Client: A tyrosine on a helix of YbeY, the bacterial rRNA maturation RNase, lies against the CDR3 loop of my nanobody.

The target sequence is: MLNIVSSSRYKINRKLVKTVFSEVLTGYGIPDNAIFNLIFVGKKKMKDISAKYKKENVALPVLSFAYNDRMKNPDSESPFGEIFICYPQAVLLAAERQKKVDIIMTQLIKHGIENILK

The starting nanobody is: EVQLVESGGGLVQAGGSLRLFCAASGFTFSNYQMAWLRQAPGKRREWVAMINPSGETYFADSVKDRFTISRDNAKNTVSLQMNSLKPEDTAIYFCAAQPADSGGFILSGWHWGQGTQVTVSS

The two are predicted to dock like this:
């Protein structure tokens, strides 16, 4: 299950996001009832997250956190993982690479999910 | 010590409205981001809404356009207005607080209230 959290100011292709999420998880054999949070944030918030948890003083385009270790703590109240996407950085990457934002968003979401599942 | 006390829960008919309140104490409220989470029976806790000290709001897709979050820094309260309630909104609702310079939605490091039950009947 994917829980999308965002400010109303961001234009998010939710159908695409859910499709990408489902396709990546199917490839890894993850149960359909595993909960993931996908959170879209701005540069200031992402820089704060990067500094606190990755010791990087920049707004990274994507960060992910694994909370559920199925071997050690499978029944946690926490989600399986959380993926943060910096929406402005995704837009910037799309402009820099001359690609649609949806293409960059797909790549960032896949990267974030794969990092949780490694 | 950080304390969060939820109130305003209850039984409501589908399509109805309910307003939850959270009274906060033991910290400098204006420096904290405030959130509501919920836990339905047999399910894991999920994000509902968050509000930063600046007033910026974030909502889960399942509740956007139906729920509104607000804070009153003078009274150290945060509230959740829930409209167009559905049976799937039935859950224990928790108020949560974390310093604004933290990672936001990372569950570790949040302070939690005891929760208030919301039941939406069809």
């Amino acid at each position: 299950m994917l829980n999308i959290v965002s400010s109303s100011r961001y234009k998010i292709n939710r159908k695409l996001v859910k499709t990408v999420f489902s396709e990546v998880l199917t490839g890894y054999g993850i149960p359909d009832n595993a909960i993931f949070n996908l959170i879209f944030v701005g540069k200031k918030k992402m820089k704060d997250i990067s500094a606190k948890y990755k010791k990087e003083n920049v707004a990274l385009p994507v960060l992910s956190f694994a909370y559920n270790d199925r071997m050690k703590n499978p029944d946690s109240e926490s989600p399986f993982g959380e993926i943060f996407i910096c929406y402005p950085q995704a837009v910037l990457l799309a402009a820099e690479r001359q690609k649609k934002v949806d293409i960059i968003m797909t790549q960032l979401i896949k990267h974030g999910i794969e990092n949780i599942l490694k | 010590e950080v304390q969060l006390v939820e109130s305003g829960g209850g039984l409501v008919q589908a399509g109805g409205s309910l307003r939850l309140f959270c009274a906060a104490s033991g910290f400098t409220f204006s420096n904290y981001q405030m959130a509501w989470l919920r836990q339905a029976p047999g399910k894991r806790r999920e994000w509902v809404a968050m509000i930063n000290p600046s007033g910026e709001t974030y909502f889960a897709d399942s509740v956007k356009d139906r729920f509104t979050i607000s804070r009153d820094n003078a009274k150290n309260t945060v509230s959740l207005q829930m409209n167009s309630l559905k049976p799937e909104d039935t859950a224990i609702y928790f108020c949560a607080a974390q310093p604004a310079d933290s990672g936001g939605f990372i569950l570790s490091g949040w302070h939690w209230g005891q929760g208030t039950q919301v039941t939406v009947s069809s």

How do they meet?

Consultant: Numbering each chain sequentially, that tyrosine is target Y53. Nearby, the binder's CDR2 and adjoining framework pair with a target strand, while other framework residues meet the loop around target E77. All structures and binding effects here are computed predictions rather than experimental measurements.

Client: What does the first round, I106R in CDR3, do?

Consultant: It is predicted to be deleterious, so the start remains the current lead. Binder I106 rests against target Y53, F65, Y67 and F84, whereas the arginine variant has no reliable pose. Losing a hydrophobic fit among those rings may be the cost.

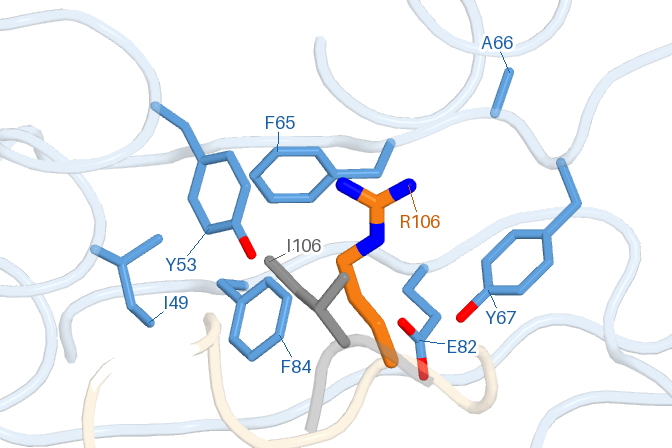
Binder I106R, with the old side chain gray, the new one orange, and target residues including Y53, F65, Y67 and F84 blue. Throughout, dashed lines are the polar contacts of just the one model drawn; the discussion ignores those that don't recur across predictions.

Client: And G109D, also in CDR3?

Consultant: That variant is predicted to bind more tightly and becomes the current lead. Glycine has no steady partner, but aspartate hydrogen-bonds to target Y53, plausibly because a carboxylate suits the tyrosine hydroxyl. Other contacts shift too: binder L107 gains a backbone hydrogen bond to target Y67, while binder I106 loses contact with target F84.

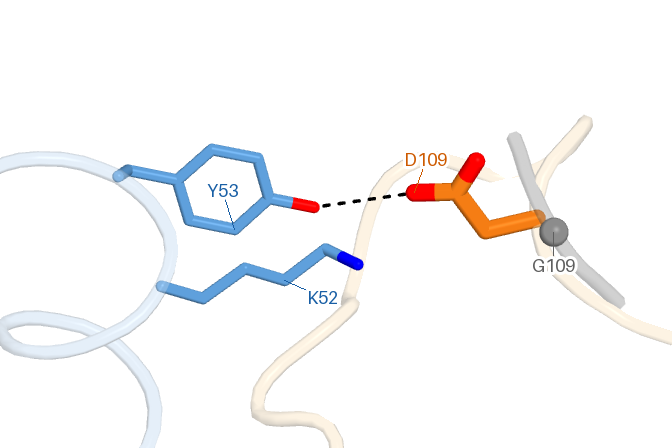
Binder G109D beside target K52 and Y53.

Client: What about F59L in CDR2 with S102Q in CDR3?

Consultant: The pair scores far below the current lead and is dropped. Binder F59 bonds backbone to backbone with target S6, and binder S102 only grazes target D48 and K52. The variant cannot be placed with confidence, and this round alone cannot separate the substitutions.

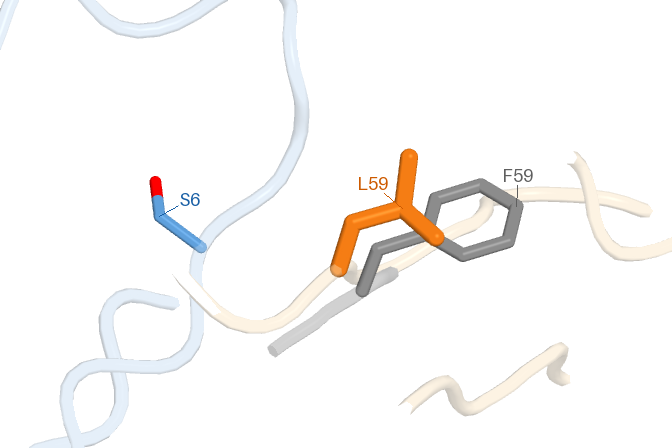
Binder F59L beside target S6.

Client: How does E56R in CDR2 fare?

Consultant: It is predicted to bind more weakly, so glutamate stays. Binder E56 forms a salt bridge with target R9. Arginine still touches that loop residue, but puts positive charge beside positive charge, which probably explains the loss.

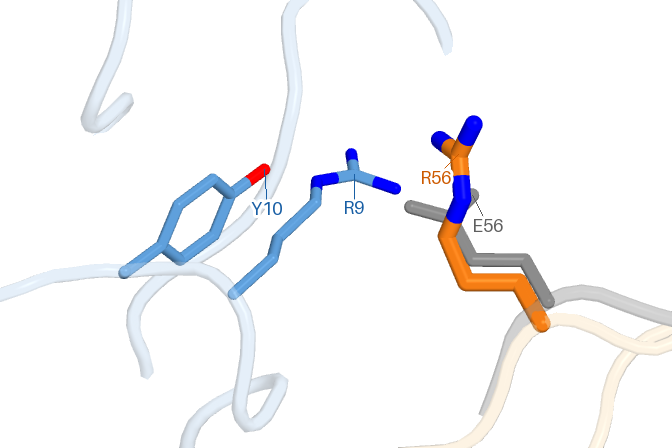
Binder E56R near target R9 and Y10.

Client: What happens with F59L alone?

Consultant: It is predicted to be neutral, and the current lead stands. Leucine keeps the bond to target S6, which uses only main-chain atoms. That points to S102Q, alone or in combination, as the trouble in the earlier pair.

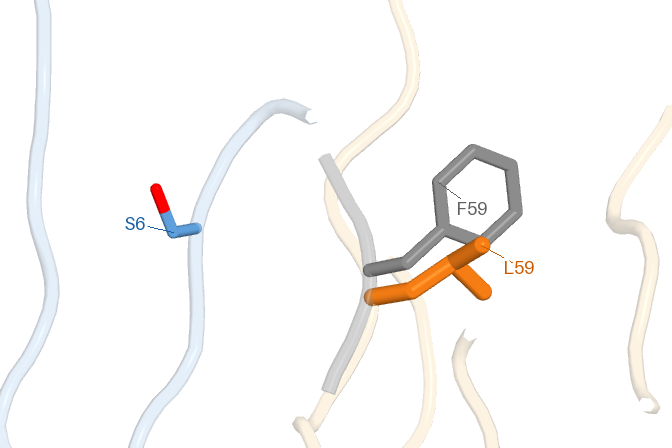
Binder F59L with target S6.

Client: And D109W in CDR3?

Consultant: The prediction is strongly deleterious, so aspartate is retained. The carboxylate that bonds to target Y53 is gone, and no dependable pose emerges. Since the starting glycine allows a pose without that bond, tryptophan's bulk may add to the damage.

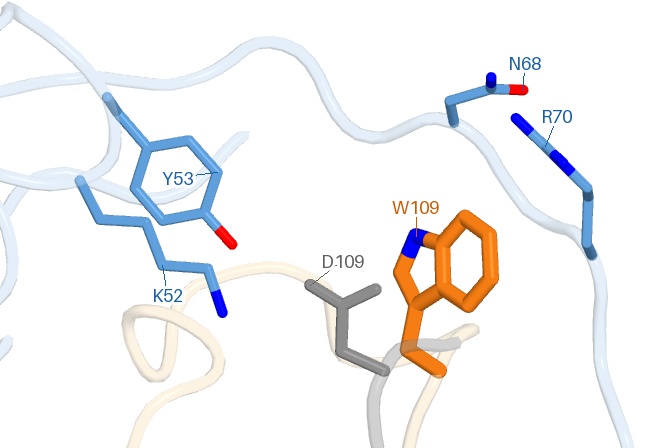
Binder D109W among target K52, Y53, N68 and R70.

Client: What does I106V do?

Consultant: It scores below the current lead and is set aside. Isoleucine lies against target Y53 and Y67 here, while the valine variant's placement is uncertain. Valine is also hydrophobic but one carbon smaller, suggesting that reaching the rings matters.

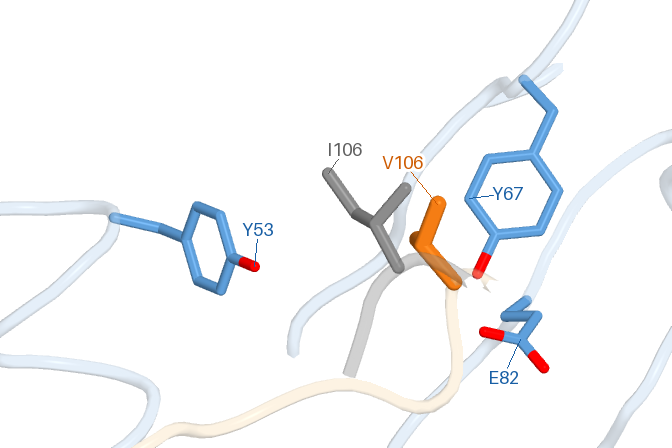
Binder I106V, overlaid on the earlier design's pose, with target Y53, Y67 and E82.

Client: How about Y58H in CDR2 together with G103R in CDR3?

Consultant: Predicted binding is much weaker, and neither is kept. Binder Y58 leans on target S6 and S7, and binder G103 skims the helix bearing target D48, I49, K52 and Y53. The variant has no trustworthy pose. A smaller ring could lose packing, or arginine could crowd the helix, but neither effect is isolated.

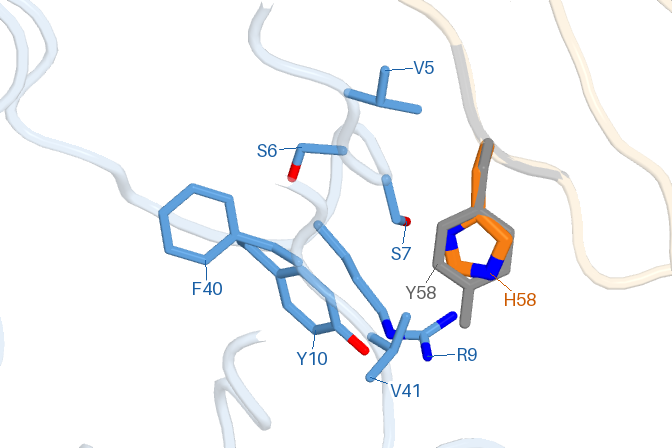
Binder Y58H, overlaid on the earlier design's pose, near target S6, S7 and V41.

Client: What of F59I in CDR2 with L107I in CDR3?

Consultant: Together they are predicted to be beneficial, and both enter the current lead. Binder I59 preserves the backbone bond to target S6. Binder I107 keeps its backbone bond to target Y67 and its contact with P79, trades packing against Y67 for E82, and adds a backbone bond to E82. The visible changes center on position 107, though the credit belongs to the pair.

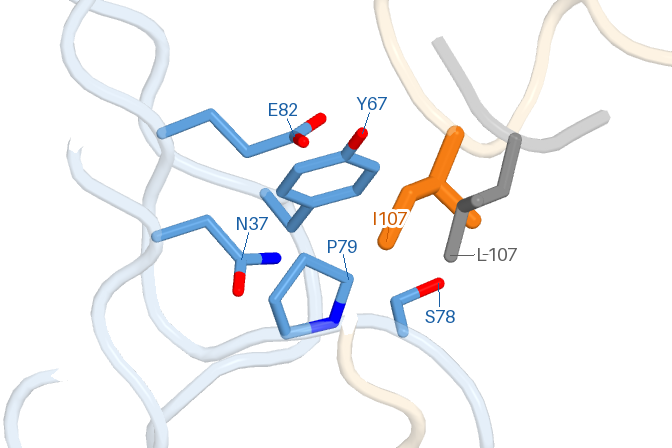
Binder L107I among target N37, Y67, S78, P79 and E82.

Client: And Q33W in CDR1?

Consultant: It scores far above the current lead and takes its place. Glutamine hydrogen-bonds to target K45, whereas tryptophan packs against it. Lysine has a long hydrocarbon stem and a charged tip, and either could favor a broad aromatic ring. Binder S102 also gains a backbone bond to target K45, and binder M50 now meets target I39.

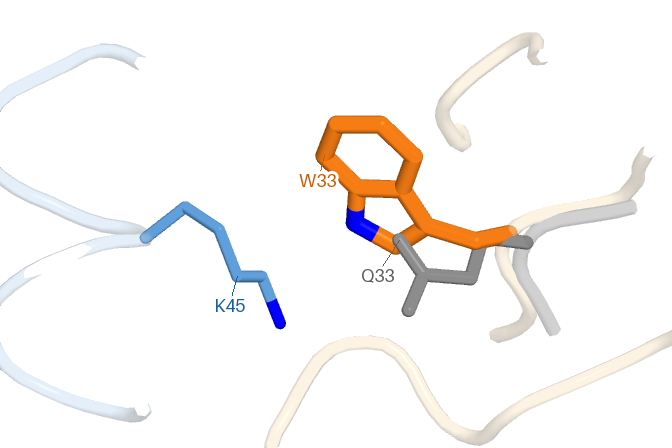
Binder Q33W beside target K45.

Client: What does T57L in CDR2 change?

Consultant: Predicted binding is about the same, so threonine stays. Both residues only brush target S6, S7 and S8, which presumably leaves the larger side chain little to grip.

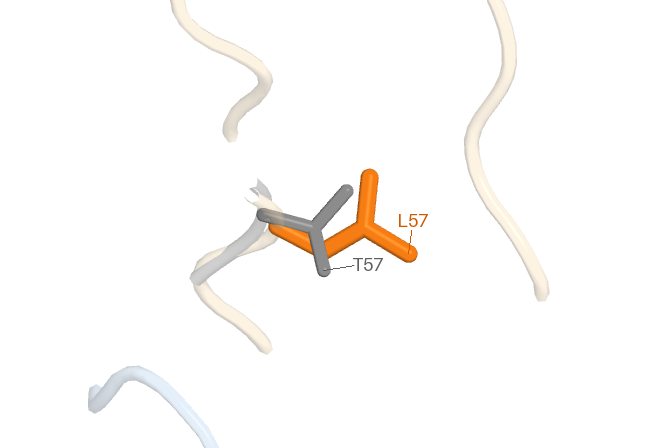
Binder T57L, with no target residue close enough to draw.

Client: How does E56L compare?

Consultant: It is predicted to bind far more weakly and is discarded. Glutamate both packs against target R9 and pairs with its charge, while the leucine variant finds no convincing pose. Alongside E56R, this suggests that the attraction itself matters, beyond simply avoiding repulsion.

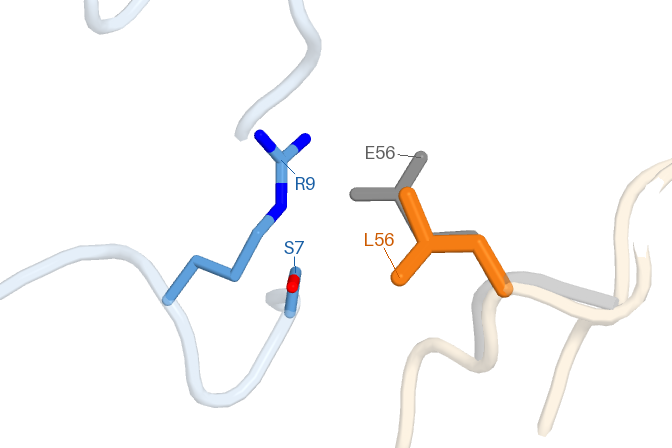
Binder E56L, overlaid on the earlier design's pose, with target S7 and R9.

Client: And E56S combined with I106R?

Consultant: This round scores far below the current lead, which carries on unchanged. Serine cannot form the salt bridge to target R9, and arginine replaces the isoleucine nestled among target Y53, F65, Y67 and F84. The resulting arrangement is uncertain, and either substitution could contribute.

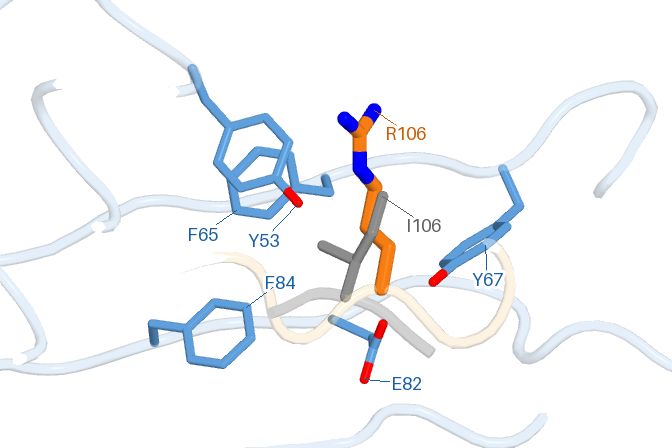
Binder I106R, overlaid on the earlier design's pose, among target Y53, F65, Y67 and F84.

Client: What about A100D with I106R, both in CDR3?

Consultant: The combination is predicted to be neutral and is not adopted. Binder D100 keeps alanine's backbone bond to target K45 and adds a salt bridge to target K44. Binder R106 hydrogen-bonds to target Y53 and packs against Y53 and F65, but no longer Y67 or F84. So arginine can be accommodated. The new bridge may offset a cost, but the current lead has also changed since the first round, so that is unproven.

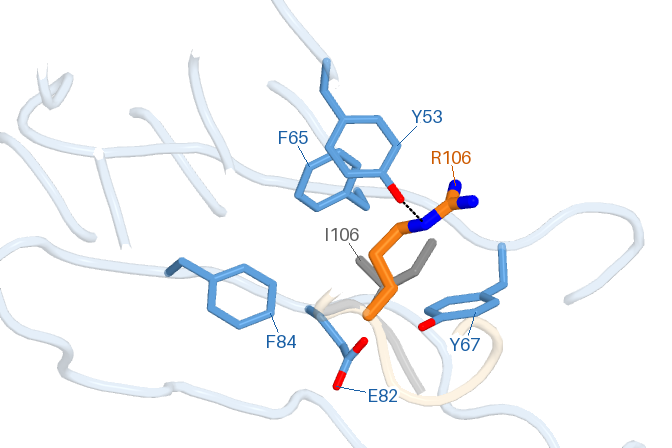
Binder I106R with target Y53, F65, Y67, E82 and F84.

Client: How does T57S fare?

Consultant: It scores level with the current lead, and threonine again stays. Serine makes only glancing contact with target S6 and S7, consistent with a side chain that contributes little.

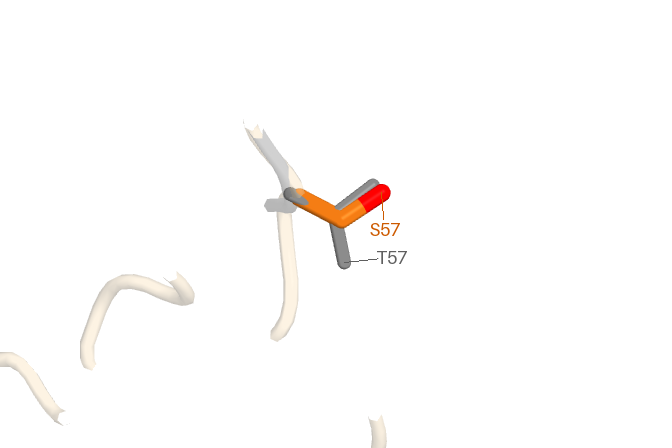
Binder T57S, with no target residue near enough to show.

Client: And G103F in CDR3?

Consultant: It is predicted to be deleterious, so glycine remains. Where glycine hardly meets the helix, phenylalanine presses against target A51, D48 and K52. Those added contacts do not explain the decline, though the loop may need glycine's flexibility or small size.

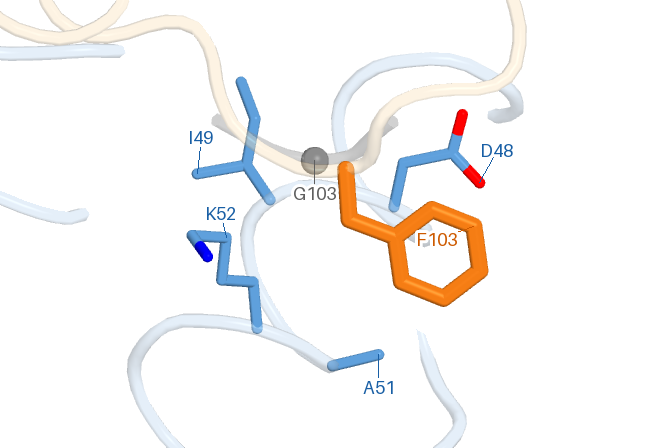
Binder G103F beside target D48, I49, A51 and K52.

Client: What does I59Y in CDR2 do?

Consultant: The predicted effect is neutral, and isoleucine is kept. Tyrosine makes the same main-chain bond to target S6 as phenylalanine, leucine and isoleucine, so the backbone appears to do the work here.

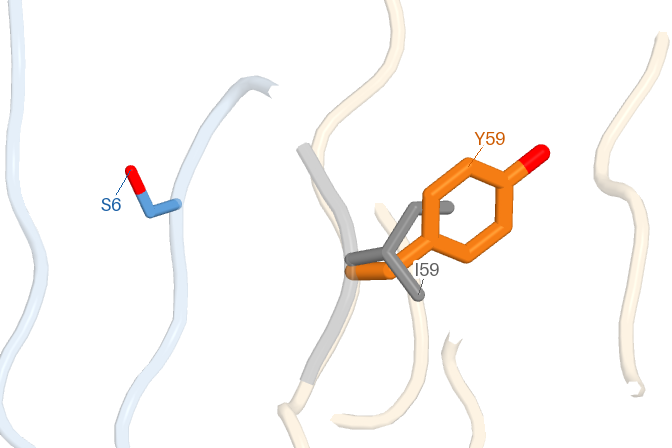
Binder I59Y beside target S6.

Client: Which design ranks best overall?

Consultant: The one carrying Q33W, F59I, L107I and G109D. It is predicted to bind far more tightly than the start, with a confidently modelled interface.

Its sequence is: EVQLVESGGGLVQAGGSLRLFCAASGFTFSNYWMAWLRQAPGKRREWVAMINPSGETYIADSVKDRFTISRDNAKNTVSLQMNSLKPEDTAIYFCAAQPADSGGFIISDWHWGQGTQVTVSS

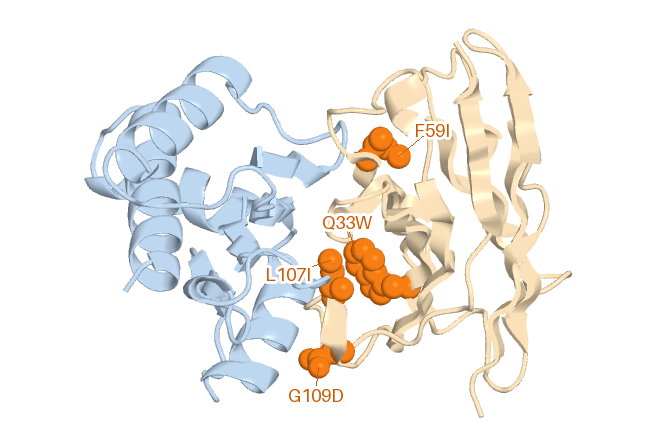
The whole final complex, with the target pale blue, the binder pale orange, and side chains that differ from the start as orange spheres.

Client: So what does this target want from a binder?

Consultant: The predictions favor tryptophan at binder position 33 against target K45, an acidic side chain at 56 facing target R9, and a compact hydrogen-bond acceptor, aspartate, at 109 for target Y53. Isoleucine at 106 suits the target's aromatic cluster of Y53, F65, Y67 and F84. Isoleucine at 107, beside target P79 and E82, is favored jointly with isoleucine at 59. Position 59 accepts several side chains while its backbone pairs with target S6, and 57 is similarly tolerant.

They disfavor a positive or hydrophobic residue at binder position 56, bulk at 103 or 109, and probably glutamine at 102. At 106, they argue against shortening to valine, and tolerate arginine only in the variant that also carries A100D.